# Designing an antibody Fv against a bacterial YlxR family protein

Target: MSRRQEKKAPIRTCLGCGKKAEKQHFARLVVVNGQIAVDSQCRIAGRGAYCCRQEQCFRVLLKKERKLARALRCESLQWPDDRASLMNNVIKTEL

Starting Fv, with heavy (HC) and light (LC) chains each numbered sequentially: VH: QVQLVQSGAEVRKPGASVKVSCKASGDSFRDAVFSWVRQAPGQGLEWMGGILPFLKETNYAQAFQGRVTITANESTSTAYMELSSLRSEDTAIYYCARDDAWSPYLVYWGAGTLVTVSS VL: DIQMTQSPSTLSASIGDRVTITCRASEGISNYLAWYQQKPGKAPKLLIYKASKLQSGAPSRFSGSGSGTDFTLTISSLQPDDFATYYCQQTDSLPYTFGGGTKLEIK

The two are predicted to dock like this:
């Protein structure tokens, strides 16, 4: 039995709901200039945190702010003023 | 808007259990964290525990661990708190409170449910 | 559990006074702290979140400050409507504990 070798993305865990999947299935959150941002192309260096592309999972991160801060290695988090726009970036498909 | 309507006053004997309900109206029942906060006569606020219905995730304060059970029913938009092995010092007003969609802070509060434990 | 210690437990003040109430956490909580106002017979009402951010609808005479373990709530010019009990709550880690409260009374 012969199978073509497939490139496998690392497994990540959604910080909102705990789902485990390959990292491309998640939105990646990073800190840029002291603020949380979505790294839509997975190109920003540094610590990332991962979240399902679902509104409910993003809302959980807003409620577990210390857990998110620890994952990003920040003492505390700075959210952008327009958190609704940030949520929309989390849930949209990045292809 | 969001309203939290709690069940009526209860009287119980020591050793019994009580279950208080909190019916939520408005948006986002499954996405909100519902907390239970009690206040004994003339005393301060005491956080007992909470539930996030979306994940059925519960957390309890150490003082109530083993005696409190918090549940939620999404189909009726109702959260519940059950406190067992009641003692006279459990006489208090029990508040249901929830956060809003964008923060963990308790923005919405029910009117409270008086639970009296007496022999 | 993180313990929250408020002081004073009771404070007497006159209309127009500047009032400060303090809250100390038993361990560092960064700025994950809220302040609530409660009037007799009523449920608490959120005033300040994330240590210093004023909740929508709260009067601008209320302000919060602090980080780490030491926090203050300030009322810049006391009004009749402000006589109430004030509670801090940490939201850094579960369980989200309250302070013991500060009852603000008319002098």
């Amino acid at each position: 039995m012969s199978r073509r070798q497939e490139k496998k993305a690392p497994i990540r865990t959604c910080l909102g709901c705990g789902k485990k999947a390959e990292k491309q299935h998640f939105a990646r959150l990073v800190v840029v200039n002291g603020q949380i941002a979505v790294d839509s192309q997975c190109r920003i260096a540094g610590r990332g945190a991962y979240c399902c592309r679902q509104e409910q999972c993003f809302r959980v991160l807003l409620k577990k702010e210390r857990k998110l801060a620890r994952a990003l290695r920040c003492e505390s988090l700075q959210w952008p003023d327009d958190r609704a726009s940030l949520m929309n970036n989390v849930i949209k498909t990045e292809l | 808007q969001v309203q939290l309507v709690q069940s009526g006053a209860e009287v119980r004997k020591p050793g019994a259990s009580v279950k208080v309900s909190c019916k939520a109206s408005g948006d986002s029942f499954r996405d909100a964290v519902f907390s239970w906060v009690r206040q004994a006569p003339g005393q301060g606020l005491e956080w007992m525990g909470g539930i996030l219905p979306f994940l059925k995730e519960t957390n309890y304060a150490q003082a109530f661990q083993g005696r409190v059970t918090i549940t939620a029913n999404e189909s009726t938009s109702t959260a519940y708190m059950e406190l067992s092995s009641l003692r006279s010092e459990d006489t208090a007003i029990y508040y249901c409170a929830r956060d809003d969609a964008w923060s963990p802070y308790l923005v919405y509060w029910g009117a409270g449910t008086l639970v009296t434990v007496s022999s | 559990d993180i313990q929250m210690t408020q002081s004073p437990s009771t404070l007497s003040a006159s209309i127009g006074d500047r009032v400060t109430i303090t809250c100390r956490a038993s361990e560092g909580i960064s700025n994950y702290l809220a302040w609530y106002q409660q009037k007799p017979g009523k449920a608490p009402k959120l005033l300040i979140y994330k240590a210093s951010k004023l909740q929508s609808g709260a009067p601008s005479r209320f302000s919060g400050s602090g980080s780490g373990t030491d926090f203050t709530l300030t009322i810049s010019s006391l009004q009749p409507d402000d006589f109430a009990t004030y509670y801090c709550q940490q939201t850094d880690s579960l369980p989200y504990t309250f302070g013991g409260g500060t009852k603000l009374e008319i002098k």

All structures and binding outcomes here are computed, not measured.

## Design 1

Q: LC Ser30, in CDR-L1, grazes target Glu75 and Ser76. Does changing serine 30 to valine damage binding?

A: It doesn't; predicted binding is stable. Valine only brushes target Arg66 and Glu75, probably burying little surface. The starting Fv remains the incumbent, the best design so far.

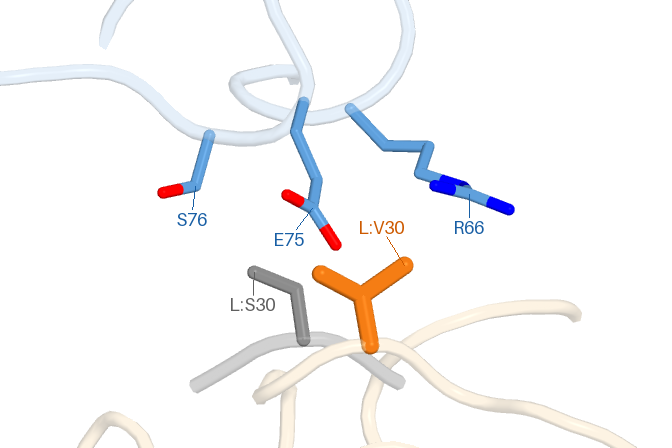
LC serine 30 to valine, with the old side chain gray, the new one orange, and target Arg66, Glu75 and Ser76 blue. In every panel, a dashed line is a polar contact in that particular model; the text follows the consensus of the predictions, so the two can differ.

## Design 2

Q: HC Arg30 skims target Gln56, while HC Asp31 packs against Gln56 and Arg59 near Glu55. LC Lys53 has no steady partner. What comes of changing HC arginine 30 to serine, HC aspartate 31 to threonine and LC lysine 53 to arginine?

A: A predicted improvement, giving a new incumbent. HC Thr31 adds packing with target Val60 and a backbone hydrogen bond to Lys63, while HC Ser30 and LC Arg53 graze Gln56 and Gln78 respectively. Relieving repulsion from Glu55 may help, but no change is isolated.

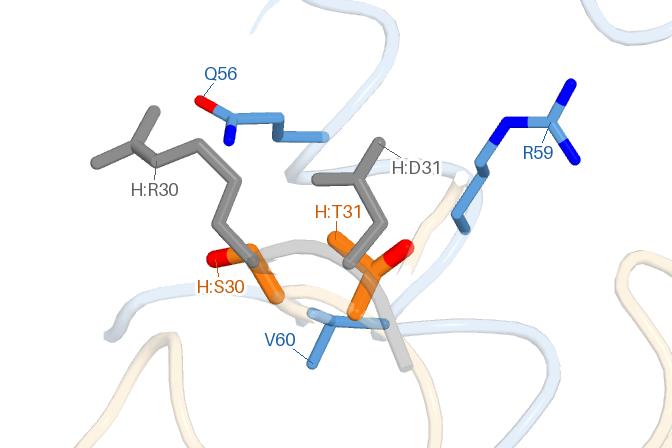
HC aspartate 31 to threonine and arginine 30 to serine, with target Gln56, Arg59 and Val60.

## Design 3

Q: LC Asn31 hydrogen-bonds to target Ser76. Tighter or looser binding after changing asparagine 31 to aspartate?

A: Tighter, by prediction, so this becomes the incumbent. Aspartate keeps the bond, and two more appear: LC Tyr32 to the target's Leu77 backbone and LC Lys50 to Ser76. The carboxylate may help organize this polar network.

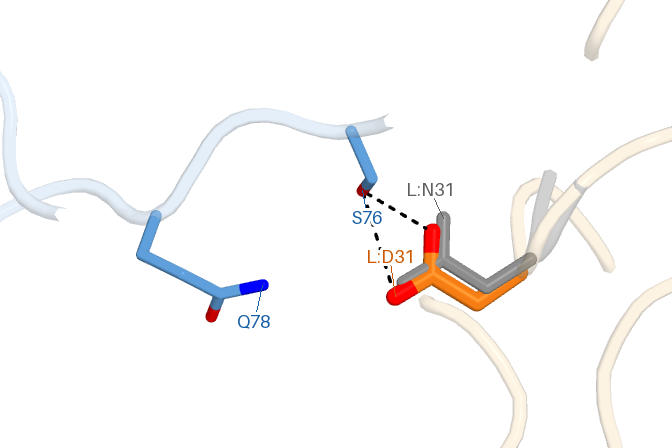
LC asparagine 31 to aspartate, with target Ser76 and Gln78.

## Design 4

Q: In CDR-H2, Phe54 rests on target Gln56 and Val60, and Leu55 on Cys17. In CDR-H3, Ser103 brushes Lys63 and Arg83. HC phenylalanine 54 to tyrosine, leucine 55 to glycine and serine 103 to asparagine: keep or toss?

A: Toss; predicted binding worsens. Tyr54 reaches Cys17 and Asn103 bonds to Arg83, but Gly55 loses contact and HC Leu52 leaves Val60. Thinner hydrophobic packing is a plausible cause.

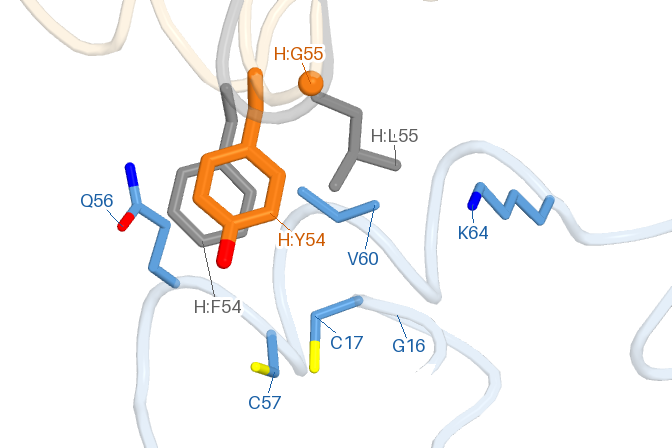
HC phenylalanine 54 to tyrosine and leucine 55 to glycine, with target Cys17, Gln56 and Val60.

## Design 5

Q: HC Thr31, in CDR-H1, packs against target Gln56, Arg59 and Val60, with a backbone bond to Lys63. If threonine 31 were changed to isoleucine, would binding suffer?

A: Yes, it is predicted to. Isoleucine keeps those contacts, but HC Asp100 loses its backbone bond to Lys63, and LC Tyr32 leaves target Ser76 and Leu77. The extra bulk may shift the fit.

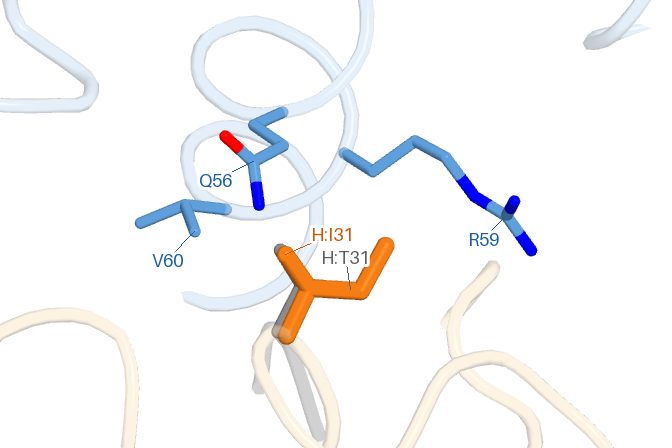
HC threonine 31 to isoleucine, with target Gln56, Arg59 and Val60.

## Design 6

Q: HC Pro104 lies against target Lys63. Assess whether changing proline 104 to aspartate damages binding.

A: It doesn't; modelled binding holds, and the incumbent stays. Aspartate still packs against Lys63 but sits near the like-charged target Glu65. Nearby hydrogen bonds rearrange, and gains and losses may cancel.

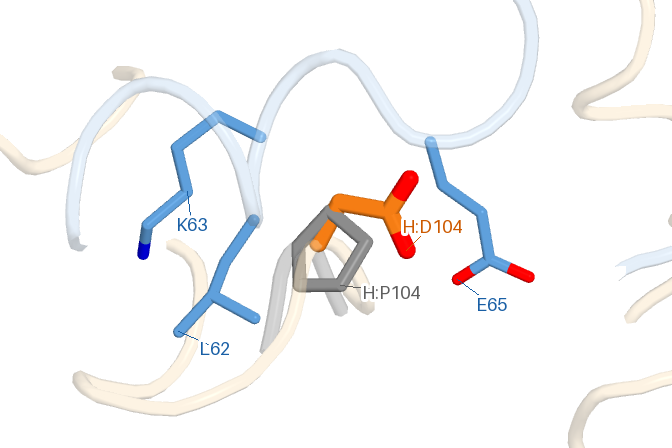
HC proline 104 to aspartate, with target Leu62, Lys63 and Glu65.

## Design 7

Q: HC Glu57, in CDR-H2, forms a salt bridge with target Lys64. What is the binding outcome of changing glutamate 57 to aspartate?

A: A predicted reduction, so the change is dropped. The salt bridge disappears. Aspartate has the same charge but is one methylene shorter, apparently too short to reach.

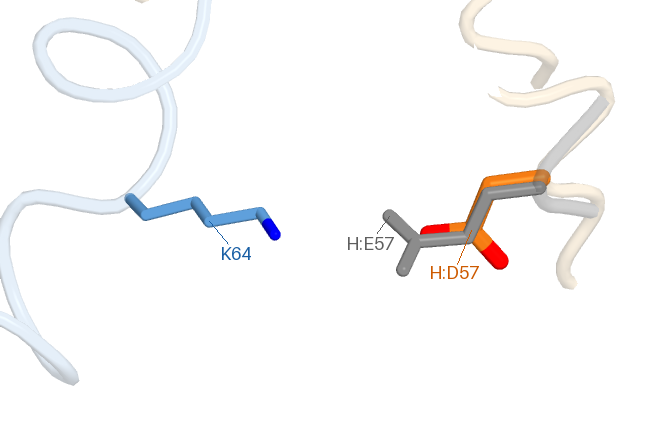
HC glutamate 57 to aspartate, with target Lys64.

## Design 8

Q: HC Leu55 packs against target Cys17, LC Ser30 skims Glu75 and Ser76, and LC Arg53 now hydrogen-bonds to Gln78 near Arg83. Tighter or looser after HC leucine 55 to alanine, LC serine 30 to aspartate and LC arginine 53 to tyrosine?

A: Far looser, by prediction; the incumbent stands. Asp30 gains a salt bridge with target Arg66, but Ala55 only grazes Gly16 and Lys64, and Tyr53 finds no partner. Shrinking Leu55 again accompanies a loss, though any of the three could contribute.

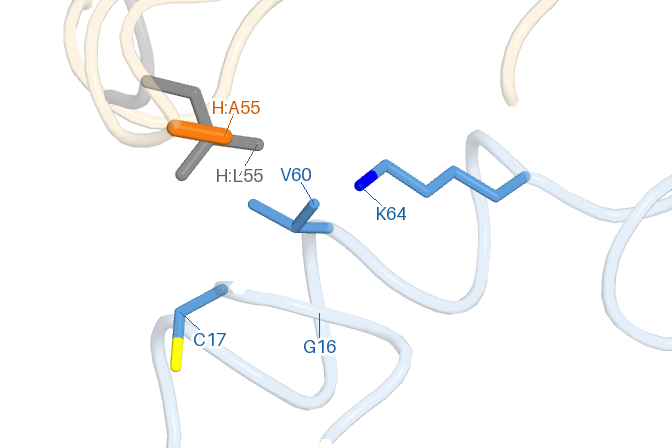
HC leucine 55 to alanine, with target Gly16, Cys17, Val60 and Lys64.

## Design 9

Q: LC Asp92, in CDR-L3, packs against target Arg66 and forms a salt bridge with it. Aspartate 92 to asparagine: keep or toss?

A: Either; predicted binding is about the same, so the incumbent keeps aspartate. Asparagine hydrogen-bonds to Arg66, suggesting that a neutral polar partner suffices.

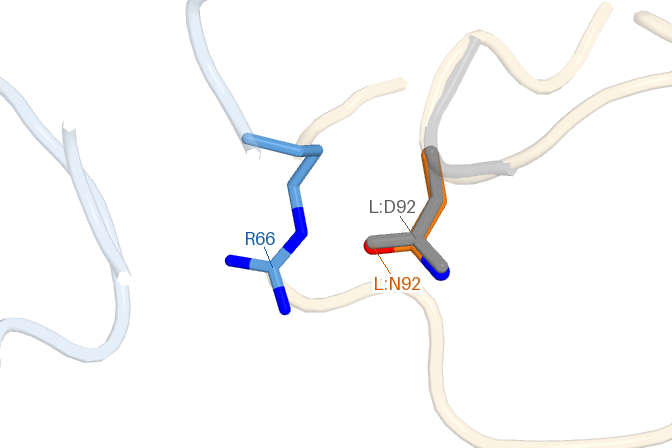
LC aspartate 92 to asparagine, with target Arg66.

## Design 10

Q: LC Tyr32 packs against target Glu65, Arg66 and Ser76 and bonds to the Leu77 backbone. LC Asp92 pairs with Arg66, and HC Ser103 brushes Lys63 and Arg83. With LC tyrosine 32 to arginine, LC aspartate 92 to asparagine and HC serine 103 to asparagine, would binding suffer?

A: Yes, computed binding drops, and all three are discarded. Arg32 forms a salt bridge with Glu65 but sits near the positive Arg66. Asn92 bonds to Arg66 and Asn103 to Arg83. Since Asn92 is tolerated alone, losing the ring is a reasonable suspect, though Asn103 is not cleared.

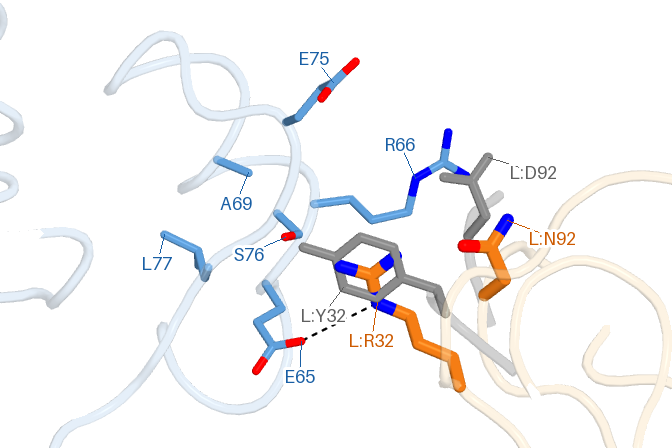
LC tyrosine 32 to arginine and aspartate 92 to asparagine, with target Glu65, Arg66, Ser76 and Leu77.

## Design 11

Q: HC Thr31 touches target Gln56, Arg59, Val60 and Lys63, HC Pro104 touches Lys63, and LC Tyr32 spans Glu65, Arg66, Ser76 and Leu77. Do HC threonine 31 to asparagine, HC proline 104 to asparagine and LC tyrosine 32 to phenylalanine damage binding?

A: They do; predicted binding suffers, and the incumbent stays. Asn104 bonds to the Lys63 backbone, and Asn31 bonds to Gln56 but leaves Val60 and Lys63. Phe32 loses Ser76 and Leu77, hinting that the hydroxyl matters, although the effects cannot be separated.

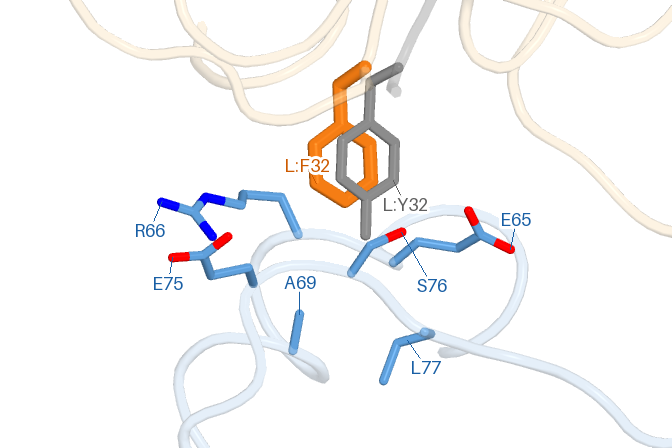
LC tyrosine 32 to phenylalanine, with target Glu65, Arg66, Ser76 and Leu77.

## Design 12

Q: HC Trp102, in CDR-H3, nestles among target Arg59, Leu62, Arg83, Ala84 and Met87. HC Leu52 covers Val60, and LC Tyr32 spans Glu65, Arg66, Ser76 and Leu77. What comes of HC leucine 52 to glutamate, HC tryptophan 102 to glutamine and LC tyrosine 32 to leucine?

A: A large predicted reduction, so none is kept. Gln102 retains only a backbone bond to Arg83, Glu52 hardly reaches the target, and Leu32 holds just Glu65 and Arg66. Removing the broad indole probably costs much, but three packing residues change at once.

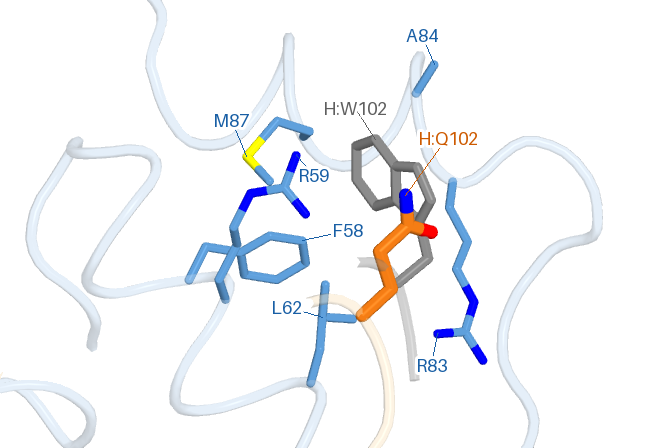
HC tryptophan 102 to glutamine, with target Arg59, Leu62, Arg83, Ala84 and Met87.

## Design 13

Q: HC Ala101 makes a backbone hydrogen bond with target Arg59. Tighter or looser after changing alanine 101 to proline?

A: Neither, really, in the prediction, so alanine stays. Proline brushes target Arg59, Leu62 and Lys63 without making the bond, which therefore seems dispensable.

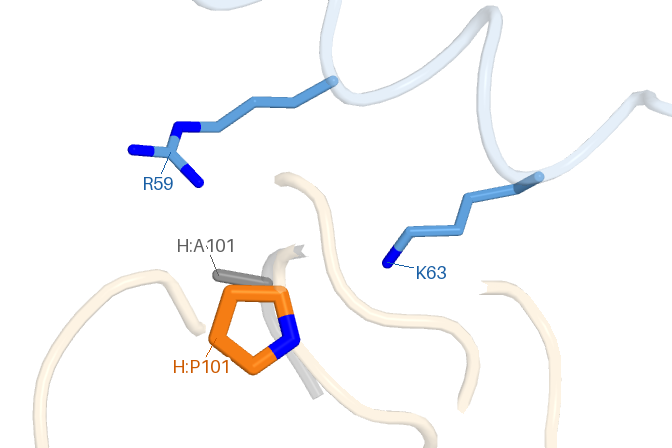
HC alanine 101 to proline, with target Arg59 and Lys63.

## Design 14

Q: HC Ala32, in CDR-H1, just reaches target Lys63. Alanine 32 to asparagine: keep or toss?

A: Keep; predicted binding improves, making this the incumbent. Asparagine hydrogen-bonds to Lys63, which a methyl side chain cannot do. That apparently outweighs losing the backbone bond from HC Ala101 to target Arg59.

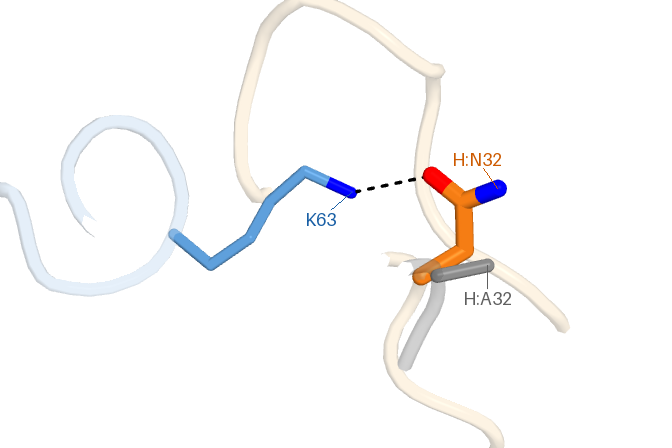
HC alanine 32 to asparagine, with target Lys63.

## Design 15

Q: LC Ser30 now hydrogen-bonds to the backbone of target Glu75. If serine 30 were changed to valine in this setting, would binding suffer?

A: No, it is expected to hold steady, and serine stays. Valine packs against Glu75, perhaps offsetting the lost bond. LC Tyr32 also leaves target Ser76 and Leu77, so those contacts are not always decisive.

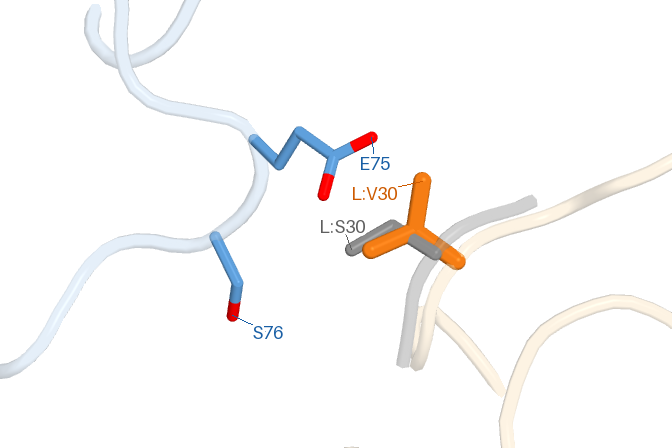
LC serine 30 to valine, with target Glu75 and Ser76.

## Design 16

Q: HC Ser103 lightly touches target Leu62, Lys63 and Arg83. Assess whether changing serine 103 to arginine damages binding.

A: It doesn't; predicted binding is stable, and the incumbent stands. Arginine sits near the positive Arg83, and HC Thr31 and Tyr105 lose bonds to target Lys63 and Glu65 respectively. The contacts do not explain this tolerance.

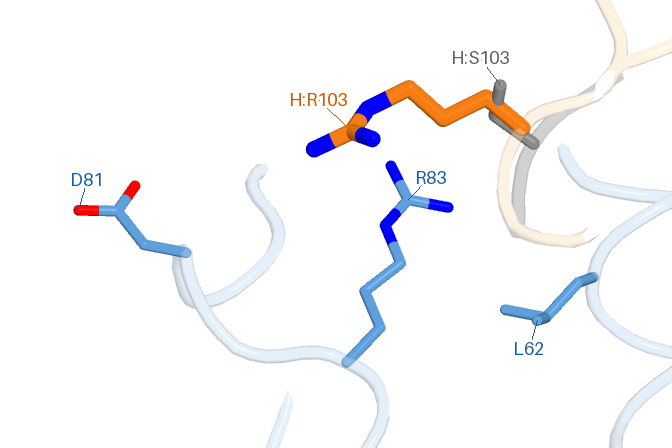
HC serine 103 to arginine, with target Leu62, Asp81 and Arg83.

## Design 17

Q: LC Ser93, in CDR-L3, has no lasting target contact. What is the binding outcome of changing serine 93 to glycine?

A: No meaningful predicted shift, so serine stays. Glycine makes no contact either, as suits a peripheral position, though HC Tyr105 loses its bond to target Glu65.

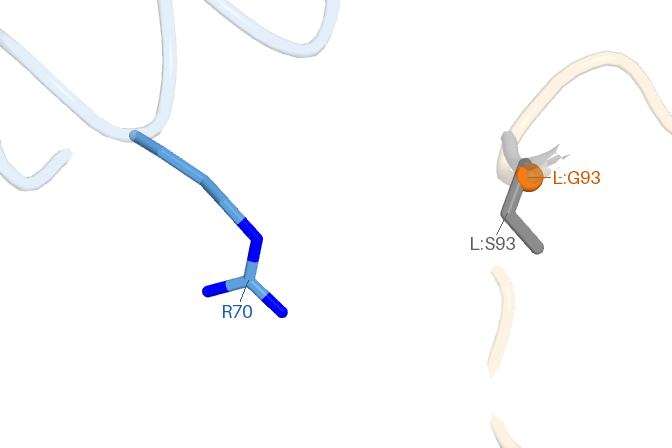
LC serine 93 to glycine, with target Arg70.

## What this target wants

The best overall is design 14: VH: QVQLVQSGAEVRKPGASVKVSCKASGDSFSTNVFSWVRQAPGQGLEWMGGILPFLKETNYAQAFQGRVTITANESTSTAYMELSSLRSEDTAIYYCARDDAWSPYLVYWGAGTLVTVSS VL: DIQMTQSPSTLSASIGDRVTITCRASEGISDYLAWYQQKPGKAPKLLIYKASRLQSGAPSRFSGSGSGTDFTLTISSLQPDDFATYYCQQTDSLPYTFGGGTKLEIK

It carries HC Ser30, Thr31 and Asn32 with LC Asp31 and Arg53. Its modelled interface is confident, and it is predicted to bind far better than the start.

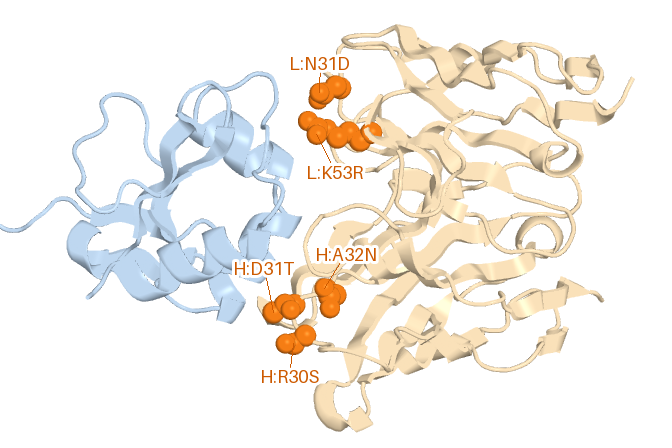
The final complex, with the target pale blue, the binder pale orange, and side chains that differ from the start as orange spheres.

The predictions favor polar partners around target Lys63, namely HC Asn32, Asp99 and the backbones of HC Thr31 and Asp100. They favor a long acid at HC 57 for target Lys64, and aspartate at LC 31 beside target Ser76, where LC Lys50 also bonds while pairing with Glu65. Target Arg66 accepts aspartate or asparagine at LC 92.

Judging from combined changes only, they also favor large packing residues: HC Trp102 against target Leu62 and Met87, HC Leu52, Phe54 and Leu55 over target Val60 and Cys17, and LC Tyr32 across target Glu65 and Arg66.

They argue against trading that packing for isolated polar contacts, shortening HC Glu57, or enlarging HC Thr31 to isoleucine. LC 30 and 93 and HC 101, 103 and 104 tolerate the single changes tried, with no predicted gain.